The target is the AroM family protein from Sutterella wadsworthensis.

Target sequence: MKKFATLTIGQAPRPDLAPVFNAIAPAGTEVVHAGCLDGLTKAEVDKQFAPVESEGLLTSRMLDGTAVVLGKSAVRKALQEKIHQLEKAGCSPIVLLCTGEFEGLTTEKVRLIEPDRLLPPVFAALLNPLQVGVMVPLIEQAQSELNKWRGSCKDGRLIES

Starting minibinder sequence: MYITISAYIDDDDDDDDDDDTFSIIVKITINFDGDVKSFYYRANFIYNKKKNIVYISKIEIFQ

Computed backbone of the complex, before any changes:
């Protein structure tokens, strides 16, 4: 039986996205919806994902509606661990649902679809030579979003916000 | 199993404003050993003609 996986930084299944991926699963293929916060209480999340000083912060909403704030370093570690677990469980491909900046995520042999790595080069190629600006809700997030584009846009028309 | 990626600009044809909107559609096609299935990213952009800059506003996933 073939499997493919979705992976969120929060708790799975994402109710907004699970139907999309469930609908594309062919007969005989299982869709595994996984999340970094699966099975955890808010207290466990707050303890295990506490931000370290000066790192980027992420937010998520647990399935019960509870909002949590997560340290980016703890999330990256949890993502990498979940990716290895999904690979061992026979999932291929693995579709990462989050759009955070998580460099260095790896698999040994399965395809990892990362929108943060996939989409900027495609957009840069189609929009060249136009300058691309980003819209962010917080000014401290602006440099992180701009960095995604600078790595992908070799013609260098990124706009600082 | 293999995966293909294709993309195109979906121009919305709005005119007469300082800003125009358009989308880039990125189709992810997965071949599950003969069963070919796709999902899509839609990225929405706003083109500011005065500044000659495009801004990305959001990315959605759909089927």
């Amino acid at each position: 039986m073939k499997k493919f996986a979705t992976l969120t930084i929060g708790q799975a299944p994402r109710p907004d996205l699970a139907p999309v991926f469930n609908a594309i699963a062919p007969a005989g293929t299982e869709v595994v919806h996984a999340g970094c916060l699966d099975g955890l209480t808010k207290a466990e999340v707050d303890k295990q994902f506490a931000p370290v000083e000066s790192e980027g912060l992420l937010t998520s909403r647990m399935l019960d509606g509870t909002a949590v704030v997560l340290g980016k370093s703890a999330v990256r570690k949890a993502l990498q661990e979940k990716i290895h677990q999904l690979e061992k469980a026979g999932c291929s491909p693995i579709v990462l649902l989050c759009t955070g900046e998580f460099e260095g995520l790896t698999t040994e042999k399965v395809r990892l679809i990362e929108p943060d790595r996939l989409l900027p080069p495609v957009f840069a190629a189609l929009l060249n030579p136009l300058q691309v600006g980003v819209m962010v809700p917080l000014i401290e997030q602006a440099q992180s979003e701009l960095n995604k584009w600078r790595g992908s846009c070799k013609d260098g028309r990124l706009i600082e916000s | 199993m293999y995966i293909t990626i294709s993309a195109y600009i979906d121009d919305d044809d709005d005119d007469d404003d300082d800003d125009d909107t358009f989308s880039i559609i990125v189709k992810i096609t997965i071949n599950f050993d003969g069963d070919v299935k796709s999902f899509y990213y839609r990225a929405n952009f706003i083109y500011n003609k005065k500044k000659n800059i495009v801004y990305i506003s959001k990315i959605e996933i759909f089927q």

All structures and effects on binding described here are computed, not measured by experiment.

## Variant 1: S57Y/Q63N

Binder Ser57, in strand 4, has no stable target contact, while the terminal Gln63 rests against target Ile24. The predicted affinity of S57Y/Q63N comes out ahead of the starting design, making this variant the incumbent. Tyr57 reaches target Met135, and Asn63 touches target Val20 as well as Ile24. Covering more nonpolar surface probably helps, although either replacement could be responsible.

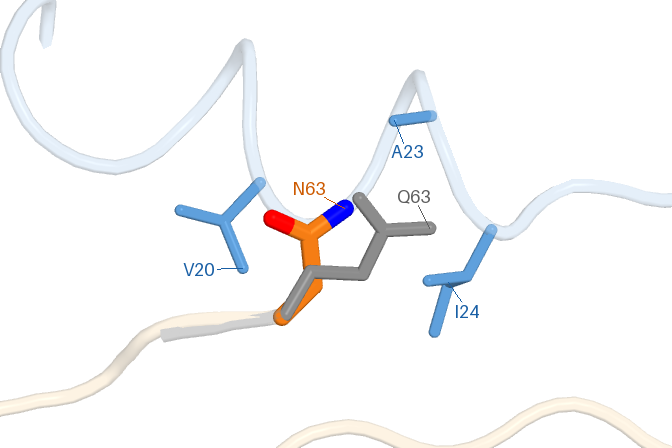
Q63N beside target Val20, Ala23 and Ile24, with the old side chain gray, the new one orange and target residues blue. In every panel, a dashed line is a polar contact in that particular model; the discussion ignores those that don't recur across predictions.

## Variant 2: V26A/D35N/Y41M/I53T

Binder Val26 and Tyr41 meet target Leu119, with Tyr41 also covering Pro115; binder Asp35 and Ile53 touch target Pro26 and Gln131, respectively. The variant gives a large loss in predicted affinity. Those contacts persist, while Ala26 adds target Phe123 and Thr53 hydrogen-bonds to target Gln131. Smaller side chains at 26 and 41 may fill the hydrophobic interface less completely.

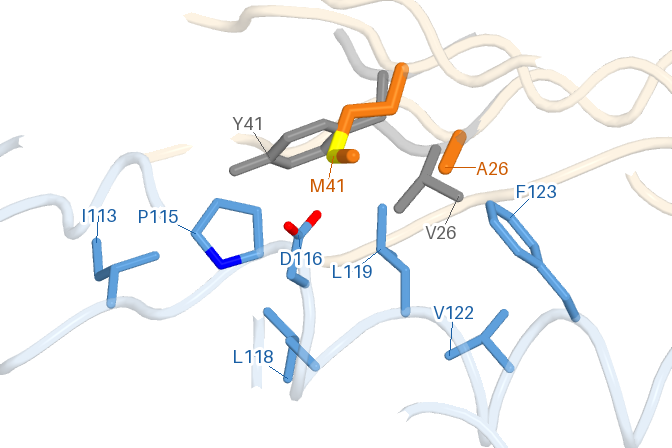
Y41M and V26A near target Pro115, Leu119 and Phe123.

## Variant 3: F22M/I24R

In strand 2, binder Phe22 contacts target Leu127, and binder Ile24 sits against target Phe123, Leu126 and Leu127. F22M/I24R is expected to bind more weakly than the incumbent. Met22 shifts to target Leu130, while Arg24 keeps the old partners and hydrogen-bonds to the backbone of target Leu126. That bond may not repay the cost of placing a charge on a nonpolar patch.

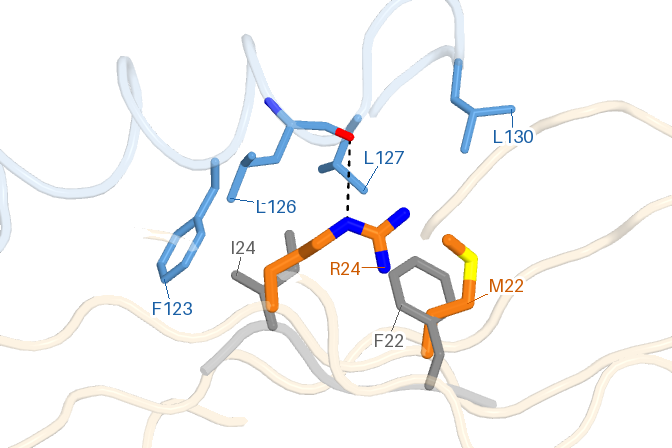
I24R and F22M with target Phe123, Leu126, Leu127 and Leu130.

## Variant 4: D10K/D16T/K37R/I56L

Binder Asp10 and Asp16 make no lasting target contact, and Lys37 lies along target Ile24 and Pro26. Binder Ile56 touches target Phe123, Val134 and Trp149 and pairs its backbone with Gly133 and Met135. For predicted binding, the combination is beneficial, and it becomes the incumbent.

Arg37 keeps the lysine's contacts and adds hydrogen bonds to the backbone of target Ile24 and Ala25, a plausible source of the gain because its guanidinium group suits backbone carbonyls. Leu56 keeps the backbone pairing but loses the side-chain contacts. Lys10 and Thr16 stay unengaged, although they make the binder less acidic. No replacement is tested alone.

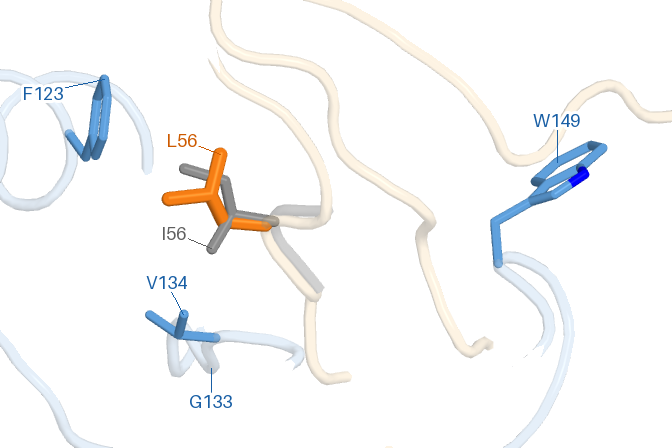
I56L beside target Phe123, Gly133, Val134 and Trp149.

## Variant 5: R37K/F39I

In strand 3, binder Arg37 hydrogen-bonds to the backbone of target Ile24 and Ala25, and Phe39 contacts target Phe21, Ile24 and Val95. As modeled, R37K/F39I appears to impair binding severely. Lys37 forms no such bonds, and Ile39 falls short of target Val95. The result is consistent with a useful role for arginine, but the missing aromatic ring could matter as much.

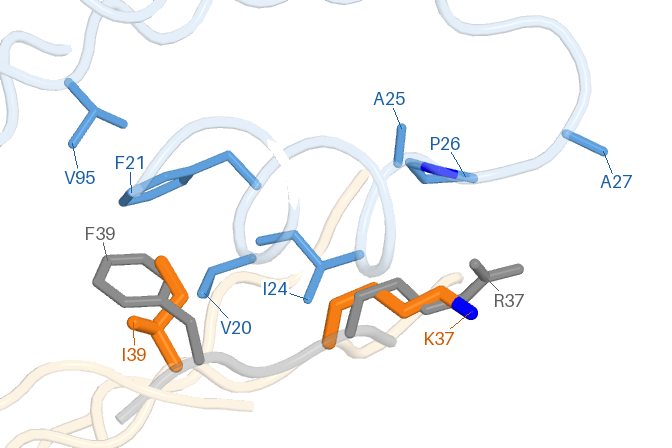
R37K and F39I near target Phe21, Ile24, Ala25, Pro26 and Val95.

## Variant 6: M1P/I53V/Y55F/I59E

Binder Met1 touches target Ser92 and Pro93. Along strand 4, binder Ile53 meets target Gln131 and Leu158, Tyr55 meets Met135 and Leu158, and Ile59 meets Leu119. Predicted affinity comes out far behind the incumbent. Pro1, Val53 and Glu59 only graze the target, and Phe55 moves to target Gly133 and Trp149. Lost hydrophobic contact is a likely cause, possibly worsened by Glu59 lying near the like-charged target Asp116.

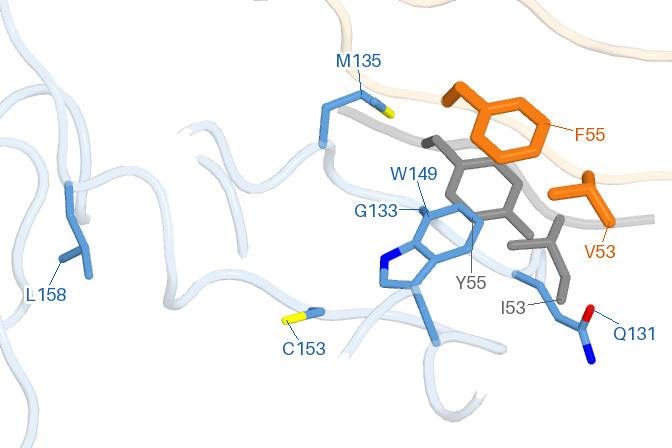
Y55F and I53V near target Gln131, Gly133, Met135, Trp149 and Leu158.

## Variant 7: M1Q/D14Y

Binder Met1 lies against target Ser92 and Pro93, whereas the loop residue Asp14 has no regular partner. The variant yields a predicted loss of affinity. Gln1 merely brushes target Arg111, Tyr14 finds no contact, and binder Ile3 leaves target Pro93. A polar amide may cover this proline less well than methionine does.

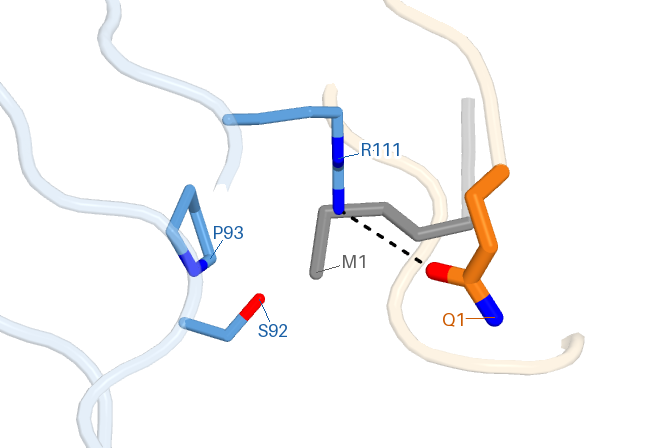
M1Q near target Ser92, Pro93 and Arg111.

## Variant 8: M1Q/V54P

The replacement of binder Met1, beside target Ser92 and Pro93, now accompanies one at Val54, which touches target Val132 and pairs its backbone with Gln131 and Gly133. M1Q/V54P is predicted to bind less tightly than the incumbent. Gln1 has no stable contact, and Pro54 touches target Leu130 and keeps only the Gly133 pairing. Proline lacks a backbone amide hydrogen, which probably explains the lost bond to Gln131.

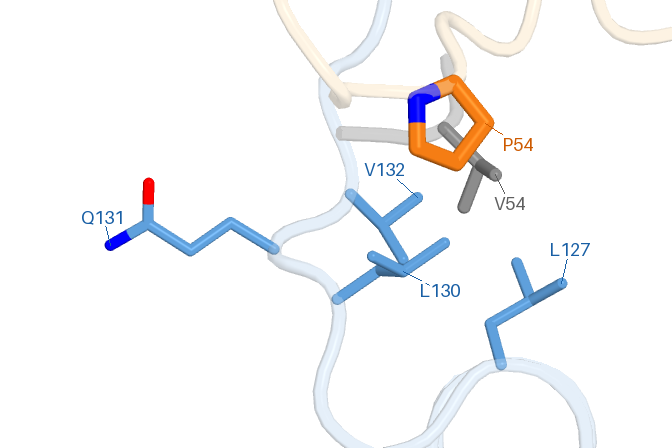
V54P beside target Leu130, Gln131 and Val132.

## Variant 9: I53T/Y55F/Y57V/I61P

All these binder positions lie in strand 4: Ile53 and Tyr55 share target Leu158, Tyr55 and Tyr57 share target Met135, and Ile61 contacts target Leu17 and Phe21. For computed binding, the set is detrimental. Met135 stays covered and Thr53 reaches target Ile159, but the Leu158 contacts disappear and Pro61 loses Phe21. Reduced nonpolar coverage and a proline within the strand may both contribute.

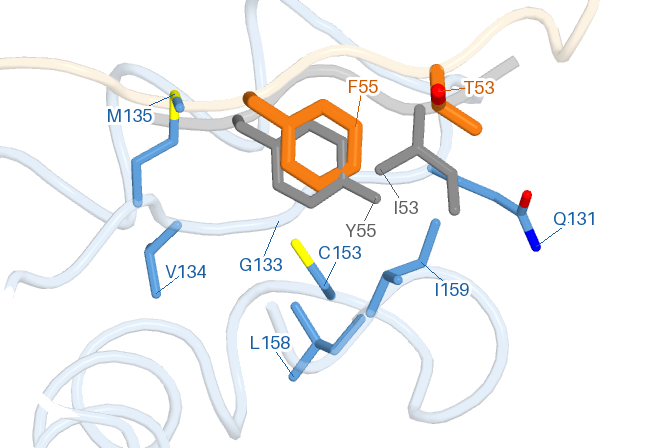
Y55F and I53T near target Gln131, Met135, Leu158 and Ile159.

## Variant 10: I24L/Y47A/L56A/F62R

Binder Ile24 contacts target Phe123, Leu126 and Leu127, and Tyr47 touches target Leu130. Binder Leu56 pairs with the target backbone, while Phe62 only skims target Val20. In the model, these replacements appear to weaken binding greatly. Leu24, Ala56 and Arg62 preserve those contacts, but Ala47 loses Leu130. The contact changes are modest for such a decline, so removing large side chains may also destabilize the binder's sheet.

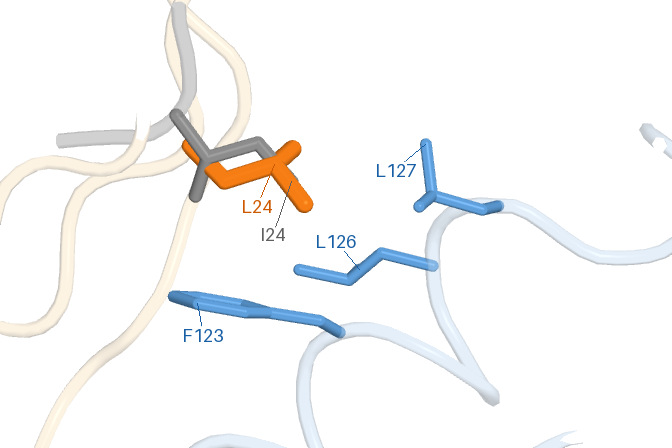
I24L against target Phe123, Leu126 and Leu127.

## Variant 11: V54L/I61L

Binder Val54 rests against target Val132, and binder Ile61 against target Leu17 and Phe21. Set against the incumbent, predicted affinity falls far behind. Yet Leu54 adds target Leu127 and Leu130 with its backbone pairing intact, and Leu61 adds target Val20. Binder Phe39 and Ile59 lose target Val95 and Leu119, respectively, suggesting that the leucines disturb the fit of the sheet. Strands also generally favor beta-branched residues such as valine and isoleucine.

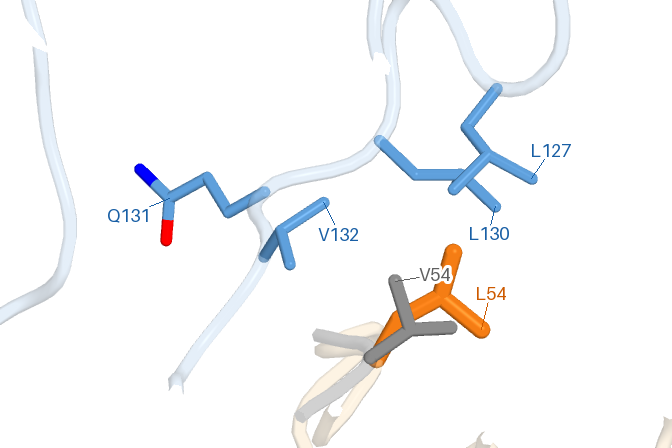
V54L beside target Leu127, Leu130 and Val132.

## Variant 12: I5A/I28L/F45K/L56I

Binder Ile5 and Ile28 both touch target Leu118, Phe45 covers target Phe123 and Leu127, and Leu56 pairs with target Gly133 and Met135. The variant brings a large predicted loss of affinity. No reliable bound structure emerges, so new contacts cannot be assigned. Truncating Ile5 and putting lysine on a hydrophobic patch are more plausible causes than restoring Ile56, which the starting design accommodates.

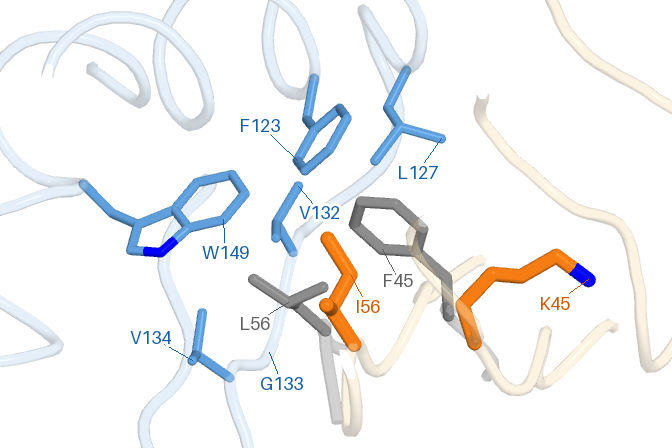
L56I and F45K with target Phe123, Leu127, Val134 and Trp149.

## Variant 13: I24F/I28L/K51H/I61E

Binder Ile24 meets target Phe123, Leu126 and Leu127, Ile28 meets target Leu118, and Ile61 meets target Leu17 and Phe21; the loop residue Lys51 has no steady partner. Binding is expected to be much weaker than the incumbent's. The placement of the binder is again uncertain. A carboxylate facing the nonpolar Leu17 and Phe21 could be costly, as could a bulky ring at binder position 24.

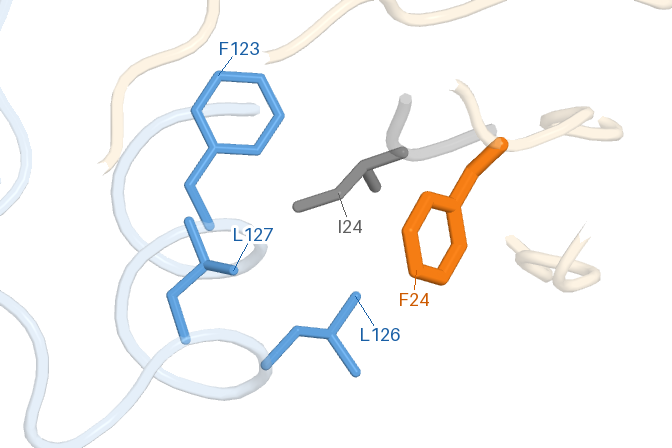
I24F, laid onto the earlier design's pose, with target Phe123, Leu126 and Leu127.

## Variant 14: I24Y/I46Y

Binder Ile24 sits among target Phe123, Leu126 and Leu127, while Ile46 makes marginal contact with target Met135. For predicted binding, I24Y/I46Y is unfavorable. Tyr24 retains its predecessor's partners and Tyr46 has none, but binder Leu56 loses its backbone bonds to target Gly133 and Met135. The added bulk may shift the binder enough to loosen this pairing.

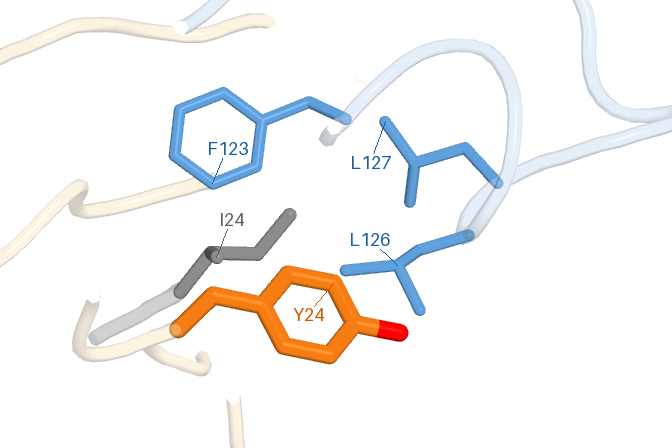
I24Y against target Phe123, Leu126 and Leu127.

## Variant 15: I24W/V54N

Binder Ile24 adjoins target Phe123, Leu126 and Leu127, and binder Val54 adjoins target Val132. The modeled pair appears to impair binding markedly. Trp24 loses Leu127, while Asn54 loses Val132 and gains a hydrogen bond to the backbone of target Gln131. An oversized ring and an exchange of nonpolar contact for a polar bond could each be responsible.

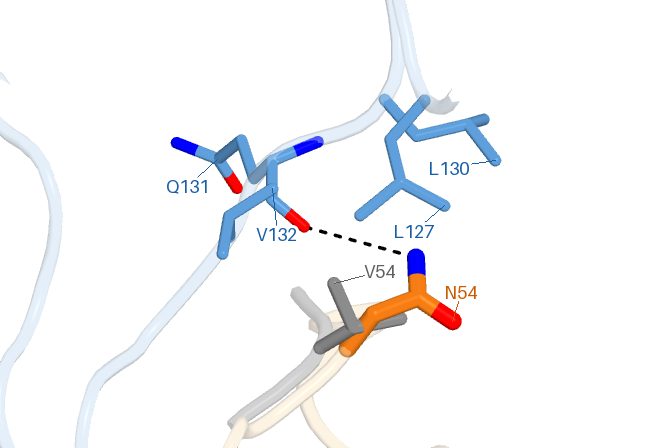
V54N beside target Gln131 and Val132.

## Variant 16: I24F/D35E

Binder Ile24 contacts target Phe123, Leu126 and Leu127, and Asp35, in strand 3, touches target Pro26. Predicted affinity comes out far below that of the incumbent. Both new side chains keep these partners, but binder Met1 and Ile3 slide off target Pro93 toward Ile113 and Leu118, respectively. The binder may be seated differently, through either replacement.

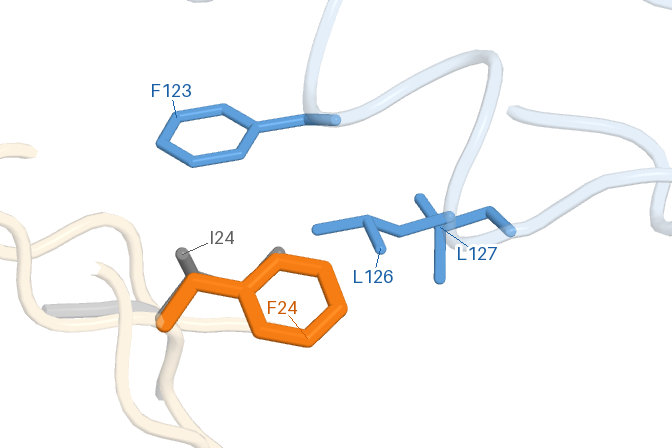
I24F against target Phe123, Leu126 and Leu127.

## Variant 17: D35E/K51E

Binder Asp35 borders target Pro26, and Lys51 makes no consistent contact. The variant shows a large drop in predicted affinity. Glu35 still touches Pro26 and Glu51 remains free, so the local contacts do not explain the result. Sharing D35E with variant 16 casts suspicion on that replacement, although K51E also adds negative charge to an already acidic binder.

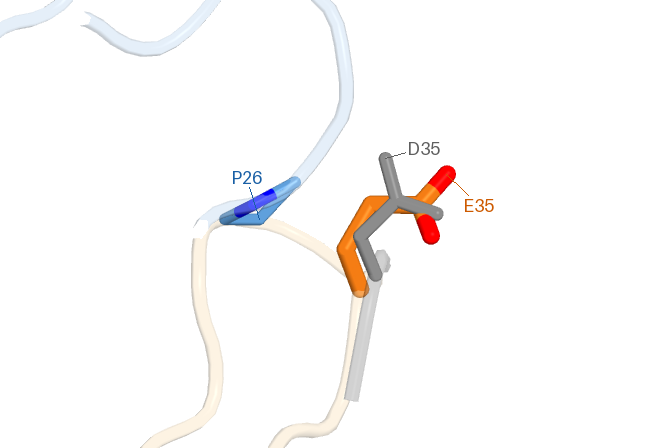
D35E beside target Pro26.

## Variant 18: A7M/I53L

Binder Ala7, in strand 1, lightly touches target Val122 and Leu126, while Ile53 contacts target Gln131 and Leu158. A7M/I53L is expected to bind more weakly than the incumbent. Met7 only grazes target Leu127, Leu53 loses Leu158, and binder Met1 and Ile3 leave target Pro93. The longer methionine may displace strand 1 without adding useful contact.

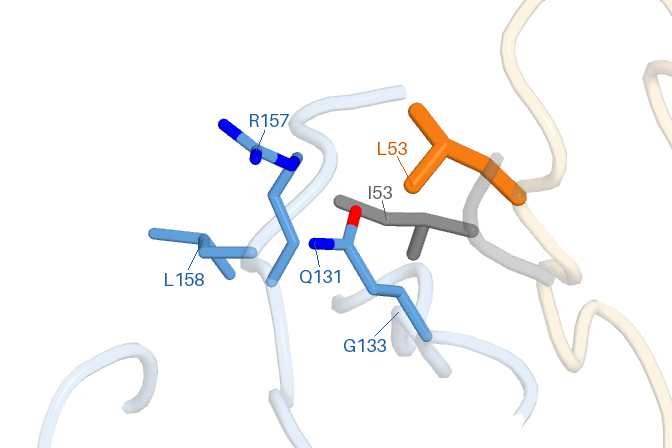
I53L near target Gln131 and Leu158.

## Variant 19: D18K/N63D

The binder's loop residue Asp18 has no lasting contact, and Asn63 touches target Val20 and Ile24. For modeled binding, D18K/N63D is detrimental. Lys18 stays unengaged, and Asp63 keeps only Val20. A carboxylate probably suits this nonpolar patch less well than a neutral amide.

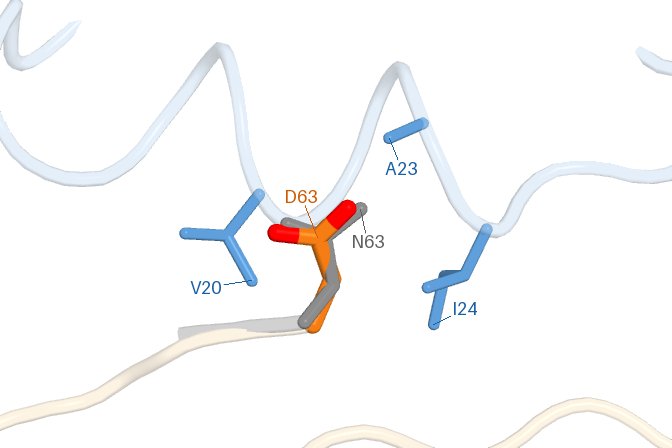
N63D beside target Val20, Ala23 and Ile24.

## Final design and target preferences

Variant 4 is the best design overall, carrying D10K/D16T/K37R/I56L/S57Y/Q63N. It is predicted to bind better than the starting design, with a confidently modeled interface.

Final sequence: MYITISAYIKDDDDDTDDDDTFSIIVKITINFDGDVRSFYYRANFIYNKKKNIVYLYKIEIFN

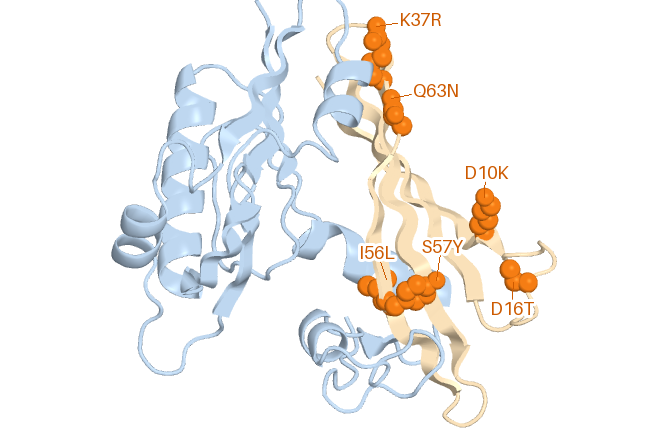
The final complex, with the target pale blue, the binder pale orange and side chains that differ from the start as orange spheres.

The predictions favor a sheet presenting a broad hydrophobic face, although every variant combines replacements and individual preferences remain inferences. Binder Ile5, Ile24, Val26, Ile28, Tyr41, Phe45 and Ile59 cover the target surface from Pro115 to Leu127. Isoleucine appears best suited to binder position 24, since every variant with a substitute there fares worse. Nonpolar side chains are also favored at binder Met1, by target Pro93, and at Phe39 and Ile61, by target Phe21.

Strand 4 is predicted to do best with binder Val54 and Leu56 paired to the target backbone at Gln131, Gly133 and Met135, and with Ile53, Tyr55 and Tyr57 covering target Leu158 and Met135. At the rim, the models favor binder Arg37 for bonding to the backbone of target Ile24 and Ala25, a neutral residue at 63, and Asp35 beside target Pro26, with Asp33 forming a salt bridge to target Lys2.

The predictions disfavor charges on the hydrophobic face, proline in strand 4, truncation of large nonpolar side chains and extra bulk at positions already filled. Even conservative exchanges that add contacts can lower predicted affinity.